# Side-chain swaps in an antibody Fv against a HicA toxin

The target was a bacterial HicA-family toxin, part of a toxin–antitoxin addiction module. Its site consisted mainly of strands, with a connecting loop and part of a helix.

Target sequence: MSSVSGRDLARVLEKHGWQLKRIHGSHHIYGKEGSIVRLSVPVHANRPLKRGLMLHLLKQAGLLEKDL

Starting Fv: VH: QVQLVQSGAEVKKPGSSVKVSCKASGGTLSDNEVNWVRQAPGQGLEWMGGIDVEADIANYAQKFQGRVTITADKSTSTAYMELSSLRSEDTAVYYCARDIKLPYIFLDAMDVWGQGTTVTVSS VL: QSVLTQPPSASGTPGQRVTISCSGSSSKIGKLAINWYQQLPGTAPKLLIYDNSKRPSGVPDRFSGSKSGTSASLAISGLQSEDEADYYCAAFDFSLDPWVFGGGIKLTVL

In silico complex, binder last:
């Protein structure tokens, strides 16, 4: 897997039922019905996410790297 | 360790406004959502609204839209709730509470509560 | 009509296990992550359980939460006199008013 941007992750989250609830500056806040979790995704055009953050957000979304 | 300390009790006349403060001690509010929940005498808990302090974006329960204003001052770690056009049924204890915050994650659960502010509306 | 419904009261004796309920339609309960709050007399609510069954740090493991079909439950094992309080179920709902609370249940320890 090459680099993954915040936009790429947001697209995948939306495909899996996560909805954009609000935006804080560069951070897009996602929620999902039935989940207590809201995810703060940094979105900076097509800038890649650091791999550790990407994996952390996927895990919290109940997703795997293969879902990208 | 983080405590939310609210302003003192208020007695108000119908038609007036009240502004309740909620100050974080031993920490900050800038990374949190702060919610306001009220409890009328002998009644249950009722959510009024909340604010994302960093974004300075408030949202309100439909019942209170137009009468409630929620703000925050990041520099003093203080949130405020102002309720206007008071009626006798607004007599209640008003609580502030903050959500659990983790790196890049918000959890929808209120883990730290203020002590409550009693507002009495009587003519 | 509230989304979450609780009986007004319950009772138990010291050492017993009691279960406090929170009900709604299966279509609503299944879509909610349920939190539980304890409110001791004259005090602010305290978070006991979040996300149906998780305990915050400092909450004894004799408090447990679960959810099935049409209801959520808070179980208290080894009931103690200090457990006498009001208990509220609550959830964040994506509908018009994001936070919903049950009506609360007064637990008496006899």

Every structure and binding outcome here was computed rather than measured in an experiment. Numbering is sequential along each chain.

In the predicted starting complex, heavy-chain CDR-H3 paired its backbone with target I36, R38 and S40. CDR-H2 faced target R22 and H24, while the light chain covered the target loop from K32 to I36.

## Heavy-chain D52Y, I105T, F106G and D108R

Heavy-chain D52 contacted target R22 and H24, I105 lay against target V37 and Q60, and F106 against target I29 and R38. Heavy-chain D108 touched target I36 and formed a salt bridge with R38.

The calculation strongly disfavored this candidate, and the start remained the running best. No reliable pose emerged. Removing two acids that had paired with arginines may have hurt, but no swap could be blamed individually.

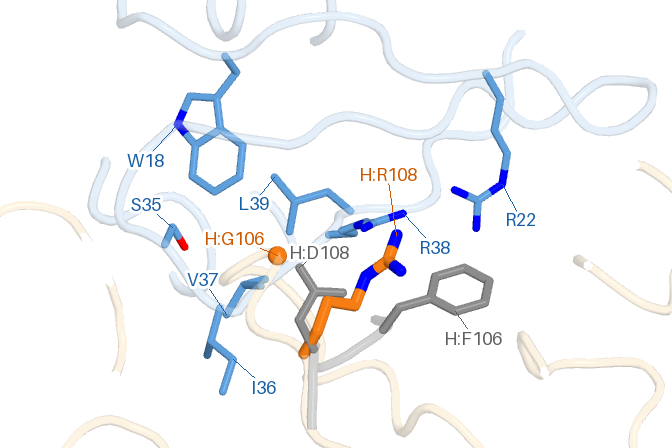
Heavy-chain F106G and D108R overlaid on the earlier pose near target I36, V37 and R38, with old side chains gray, new ones orange and target residues blue. In every panel, a dashed line is a polar contact in that particular model; the text counts only contacts that most of the models share.

## Heavy-chain K101N

Heavy-chain K101, in CDR-H3, had no lasting contact with the target. Asparagine there was strongly disfavored, and the Fv could not be placed with confidence. Contacts did not explain this; the lysine may have supported the loop's shape.

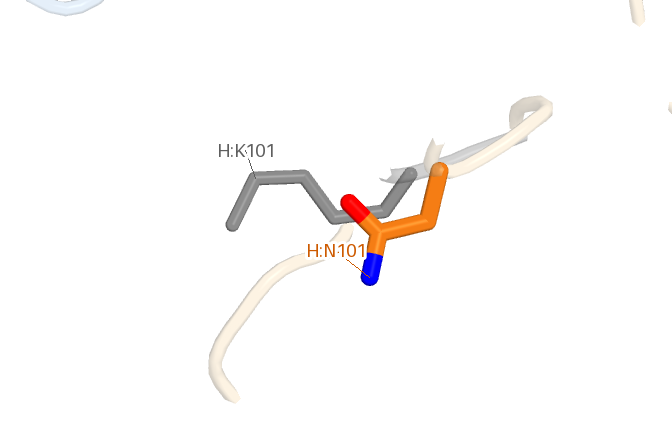
Heavy-chain K101N overlaid on the earlier pose, with no target residue close enough to draw.

## Light-chain P98T

Light-chain P98, in CDR-L3, also lacked a stable target contact. The calculation favored threonine, and this candidate became the running best.

Threonine did not engage the target either, but nearby light-chain F94 gained contact with target Q19. Removing proline's backbone constraint perhaps let the loop settle differently.

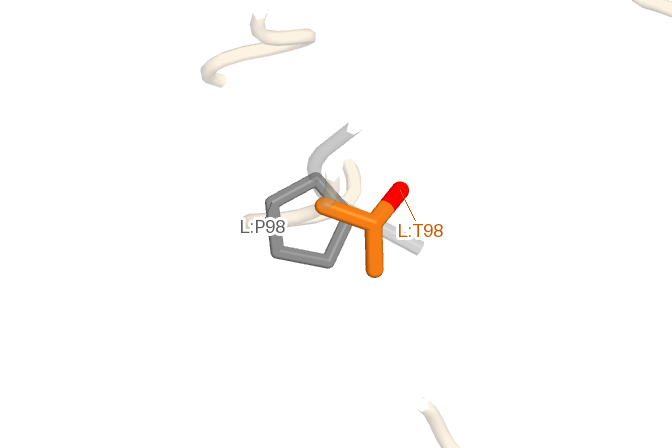
Light-chain P98T, with no target residue within drawing range.

## Heavy-chain D99A

Heavy-chain D99 sat at the base of CDR-H3 without a regular target partner. The swap to alanine was disfavored. Alanine found no partner, and the Fv adopted a different pose, suggesting that the aspartate had helped organize the loop.

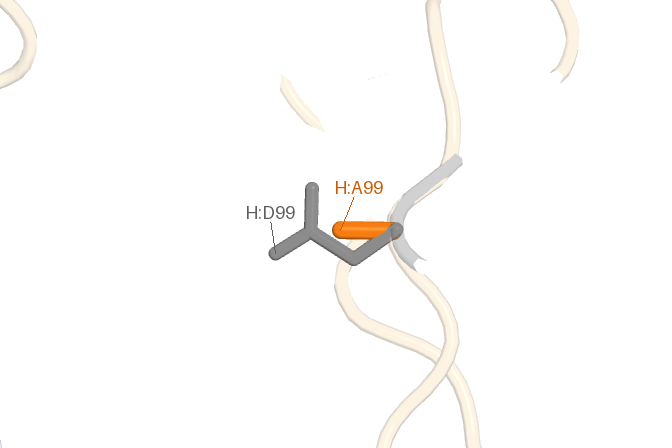
Heavy-chain D99A, with the old binder overlaid on the new pose and no target residue in range.

## Heavy-chain Y104T

Heavy-chain Y104 rested against target H27, P42 and L53, and shared a backbone hydrogen bond with target S40. Threonine was disfavored by the calculation and gave no dependable pose. Its short side chain probably could not fill the space the ring had occupied.

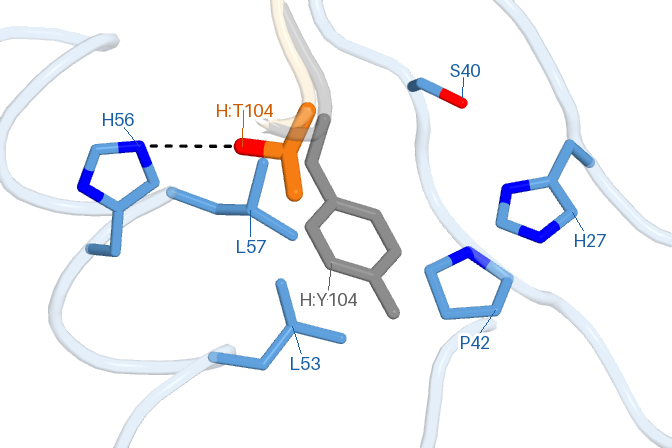
Heavy-chain Y104T beside target H27, S40, P42 and L53.

## Heavy-chain A55L

In CDR-H2, heavy-chain A55 touched target H24 and hydrogen-bonded to it through the backbone. The calculation disfavored leucine here.

Leucine kept those contacts and reached target H27, but heavy-chain D52 lost its packing and salt bridge with target R22. The added bulk seemed to cost more than its new contact returned.

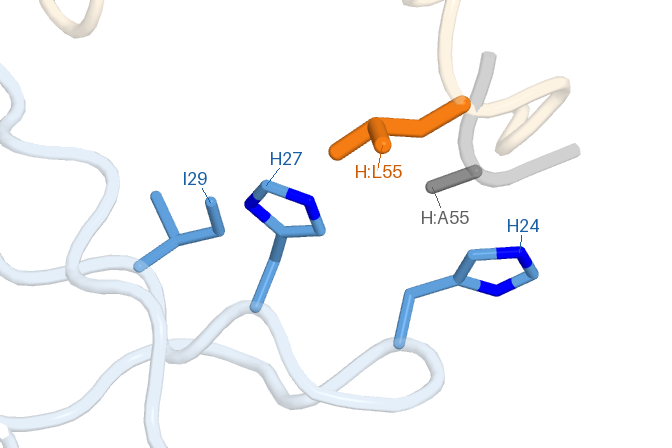
Heavy-chain A55L near target H24, H27 and I29.

## Heavy-chain D52E

Heavy-chain D52 lay against target R22 in a salt bridge. Lengthening it to glutamate was neither favored nor disfavored, so the running best kept aspartate.

Glutamate preserved that bridge, although heavy-chain E33 lost its own to the same arginine. Either acid apparently suited this position.

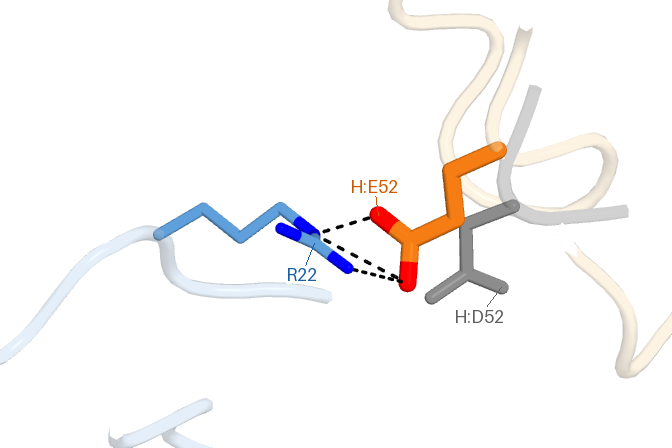
Heavy-chain D52E beside target R22.

## Light-chain N35E

Light-chain N35, in CDR-L1, only grazed target I36. The glutamate candidate was disfavored.

The new residue made no lasting target contact. Heavy-chain E54 came against target H24, but hydrogen bonds were lost between heavy-chain A55 and target H24, and between light-chain K31 and target G34. A charge without a target partner may have unsettled the interface.

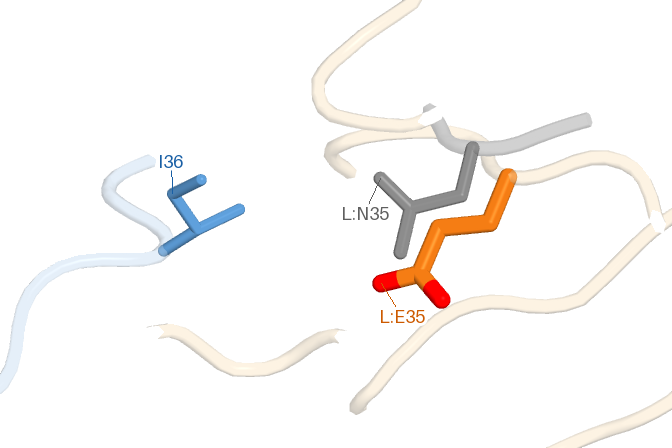
Light-chain N35E near target I36.

## Heavy-chain L102G

Heavy-chain L102, in CDR-H3, did not consistently touch the target. The calculation disfavored glycine and left the pose uncertain. No lost contact at this position accounted for that, though glycine could have made the loop too flexible.

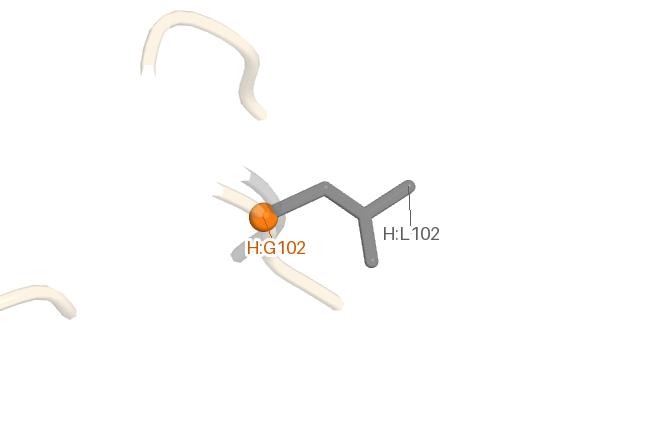
Heavy-chain L102G, with no target residue near enough to show.

## Heavy-chain D52Y

This swap put tyrosine alone in place of heavy-chain D52, the salt-bridge partner of target R22. It was disfavored relative to the running best.

Tyrosine touched target R22, H24 and R38 and hydrogen-bonded to both arginines, while heavy-chain A55 lost its hydrogen bond to target H24. Since glutamate had been tolerated, negative charge likely mattered more here than broader contact.

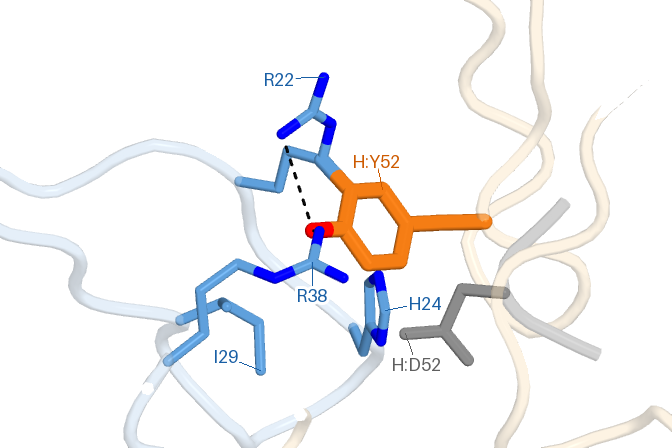
Heavy-chain D52Y among target R22, H24, I29 and R38.

## Heavy-chain D52N, D99N, L107N and D108G

Heavy-chain D52 and D108 paired with target R22 and R38 respectively, and D108 also held target I36. Heavy-chain L107 touched target V37, while heavy-chain D99 had no stable contact.

Together the swaps were strongly disfavored, with no trustworthy pose. Losing three acids at an arginine-bearing site was a plausible cause, but could not be separated from losing the leucine.

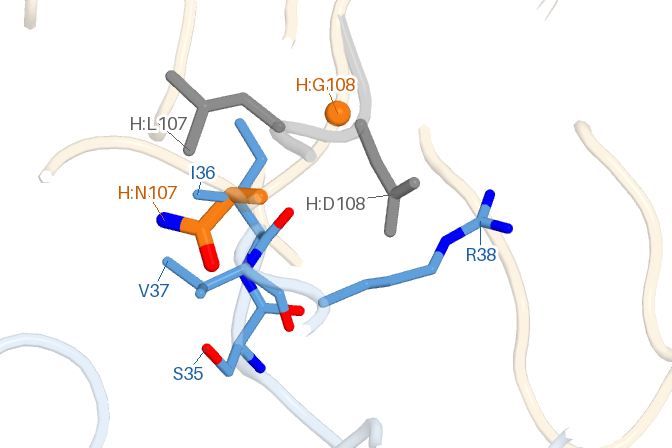
Heavy-chain D108G and L107N overlaid on the earlier pose near target S35, I36, V37 and R38.

## Heavy-chain I57T, L107G and D108S with light-chain Y50T

Heavy-chain I57 touched target R22, L107 touched target V37, and D108 engaged target I36 and R38. Light-chain Y50, a framework residue, also rested on target I36.

The calculation disfavored this candidate and did not settle on a convincing pose. Every swap shrank a side chain, so lost packing and a lost salt bridge may both have contributed.

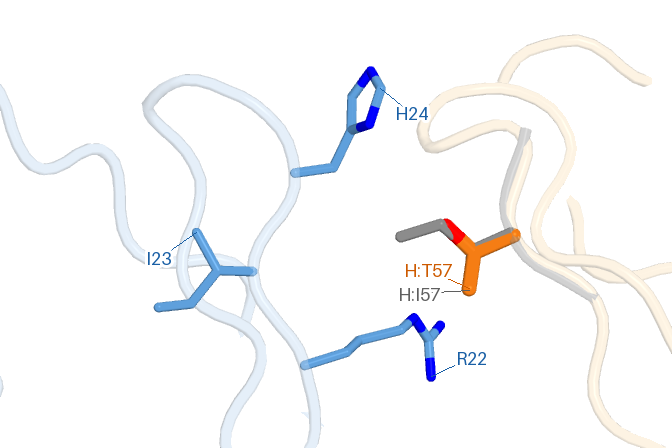
Heavy-chain I57T overlaid on the earlier pose near target R22, I23 and H24.

## Heavy-chain E54M

Heavy-chain E54, in CDR-H2, merely brushed target H24. Methionine was favored and joined light-chain T98 in the running best.

Methionine settled against target H24, and heavy-chain D52 gained a hydrogen bond to that histidine as heavy-chain A55 lost contact with it. A flexible, nonpolar side chain probably suited the ring better than a carboxylate did.

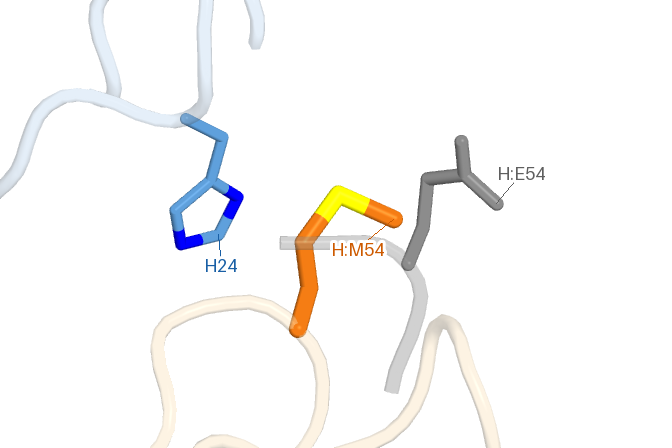
Heavy-chain E54M beside target H24.

## Heavy-chain N32D, Y104F and F106R with light-chain F92I

Heavy-chain N32, in CDR-H1, had no regular contact, whereas heavy-chain Y104 met target H27, S40, P42 and L53. Heavy-chain F106 lay against target I29 and R38, and light-chain F92 against the same arginine.

The calculation favored the combination, and all four swaps entered the running best.

Heavy-chain D32 still lacked a partner, and heavy-chain F104 kept the tyrosine's contacts except target P42. Heavy-chain R106 retained packing and a backbone hydrogen bond with target R38 despite their like charges, while light-chain I92 only skimmed it.

Elsewhere, heavy-chain I105 and D108 gained packing with target L39 and R38 respectively, and light-chain F94 gained a backbone hydrogen bond to target K21. Heavy-chain E33 lost its bridge to target R38, and light-chain A33 left target I36. A closer fit along the strand may have helped, but this candidate isolated no single swap.

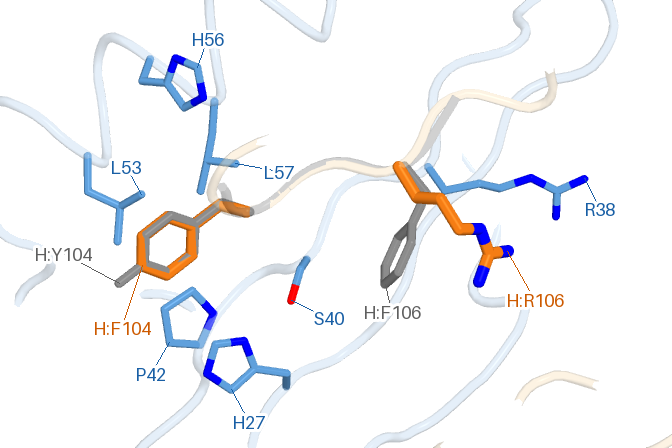
Heavy-chain Y104F and F106R near target H27, R38, S40, P42 and L53.

## Heavy-chain F104Y

Heavy-chain F104 sat against target H27 and L53, its backbone bonded to target S40. Restoring tyrosine was disfavored.

Tyrosine kept those contacts and recovered target P42, so the contacts alone did not explain the result. Its hydroxyl may have been costly to bury. With threonine also disfavored earlier, the position appeared to prefer a large, nonpolar ring.

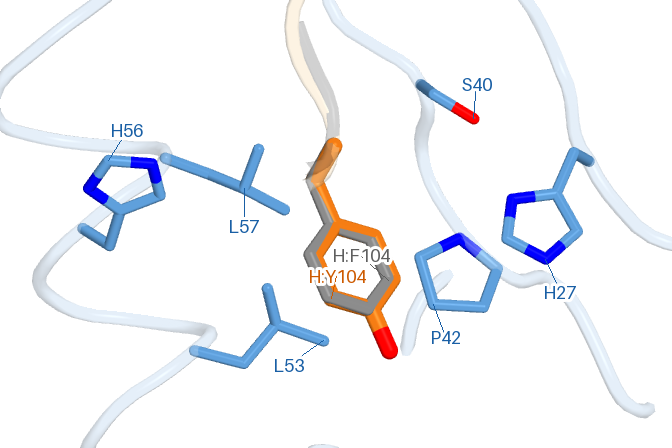
Heavy-chain F104Y beside target H27, S40, P42 and L53.

## Heavy-chain M54E and R106F with light-chain I92F and T98P

These swaps restored four starting residues. Heavy-chain M54 had touched target H24, and heavy-chain R106 target R38. Light-chain I92 had grazed that arginine, while light-chain T98 had no lasting contact.

The calculation strongly disfavored the reversal. Of the restored residues, only heavy-chain F106 engaged the target, at R38. Heavy-chain E33 regained its bridge to that arginine, but heavy-chain L107 lost target I36. Target K21 lost both its hydrogen bond with light-chain F94 and its salt bridge with light-chain D97. The replaced residues seemed, as a group, to have supported contacts beyond their own.

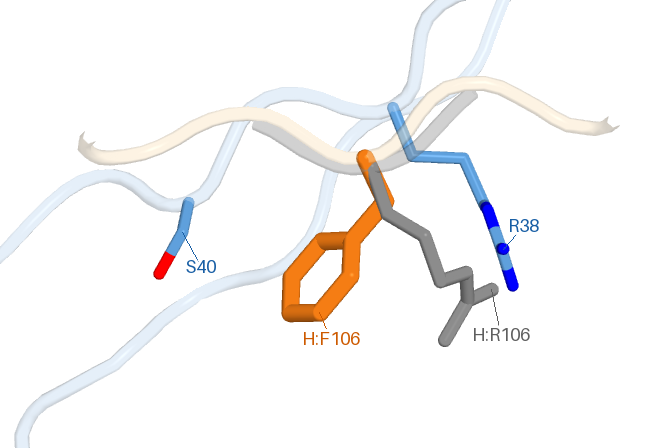
Heavy-chain R106F near target R38 and S40.

## The resulting design

The best design carried heavy-chain N32D, E54M, Y104F and F106R with light-chain F92I and P98T. The calculation strongly favored it over the start, with moderate confidence in its predicted interface.

Final Fv: VH: QVQLVQSGAEVKKPGSSVKVSCKASGGTLSDDEVNWVRQAPGQGLEWMGGIDVMADIANYAQKFQGRVTITADKSTSTAYMELSSLRSEDTAVYYCARDIKLPFIRLDAMDVWGQGTTVTVSS VL: QSVLTQPPSASGTPGQRVTISCSGSSSKIGKLAINWYQQLPGTAPKLLIYDNSKRPSGVPDRFSGSKSGTSASLAISGLQSEDEADYYCAAIDFSLDTWVFGGGIKLTVL

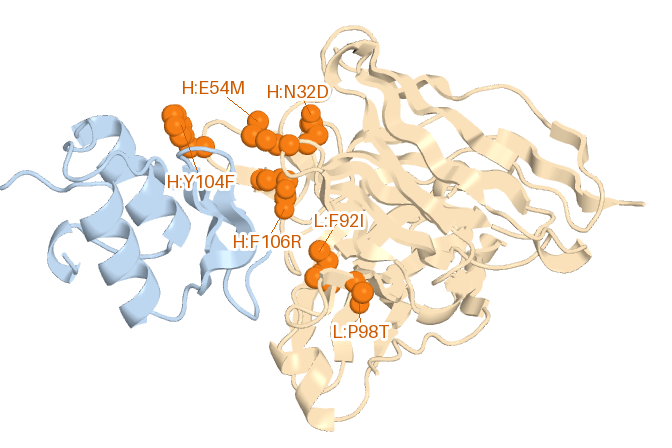
The whole final complex, with the target pale blue, the binder pale orange and side chains that differ from the start as orange spheres.

## What this target wanted from a binder

The predictions favored a CDR-H3 whose heavy-chain positions 104, 106 and 108 paired backbones with target S40, R38 and I36. Position 104 did best with phenylalanine against target H27 and L53, while 106 kept its backbone bond as either phenylalanine or arginine. Heavy-chain I105 and L107 supplied nonpolar packing and D108 a salt bridge to target R38, though these were only changed in groups.

Near target R22 and H24, the predictions favored an acid at heavy-chain 52, methionine at 54 and a small residue at 55. Light-chain F94 and D97 held the region around target K21, with threonine preferred to proline at light-chain 98, while light-chain Y50 and D51 covered target I36.

The calculations argued against removing salt-bridging acids, crowding heavy-chain 55, or placing glutamate at light-chain 35. They also disfavored trimming heavy-chain D99, K101 or L102, which lacked stable target contacts but may have held CDR-H3 in shape.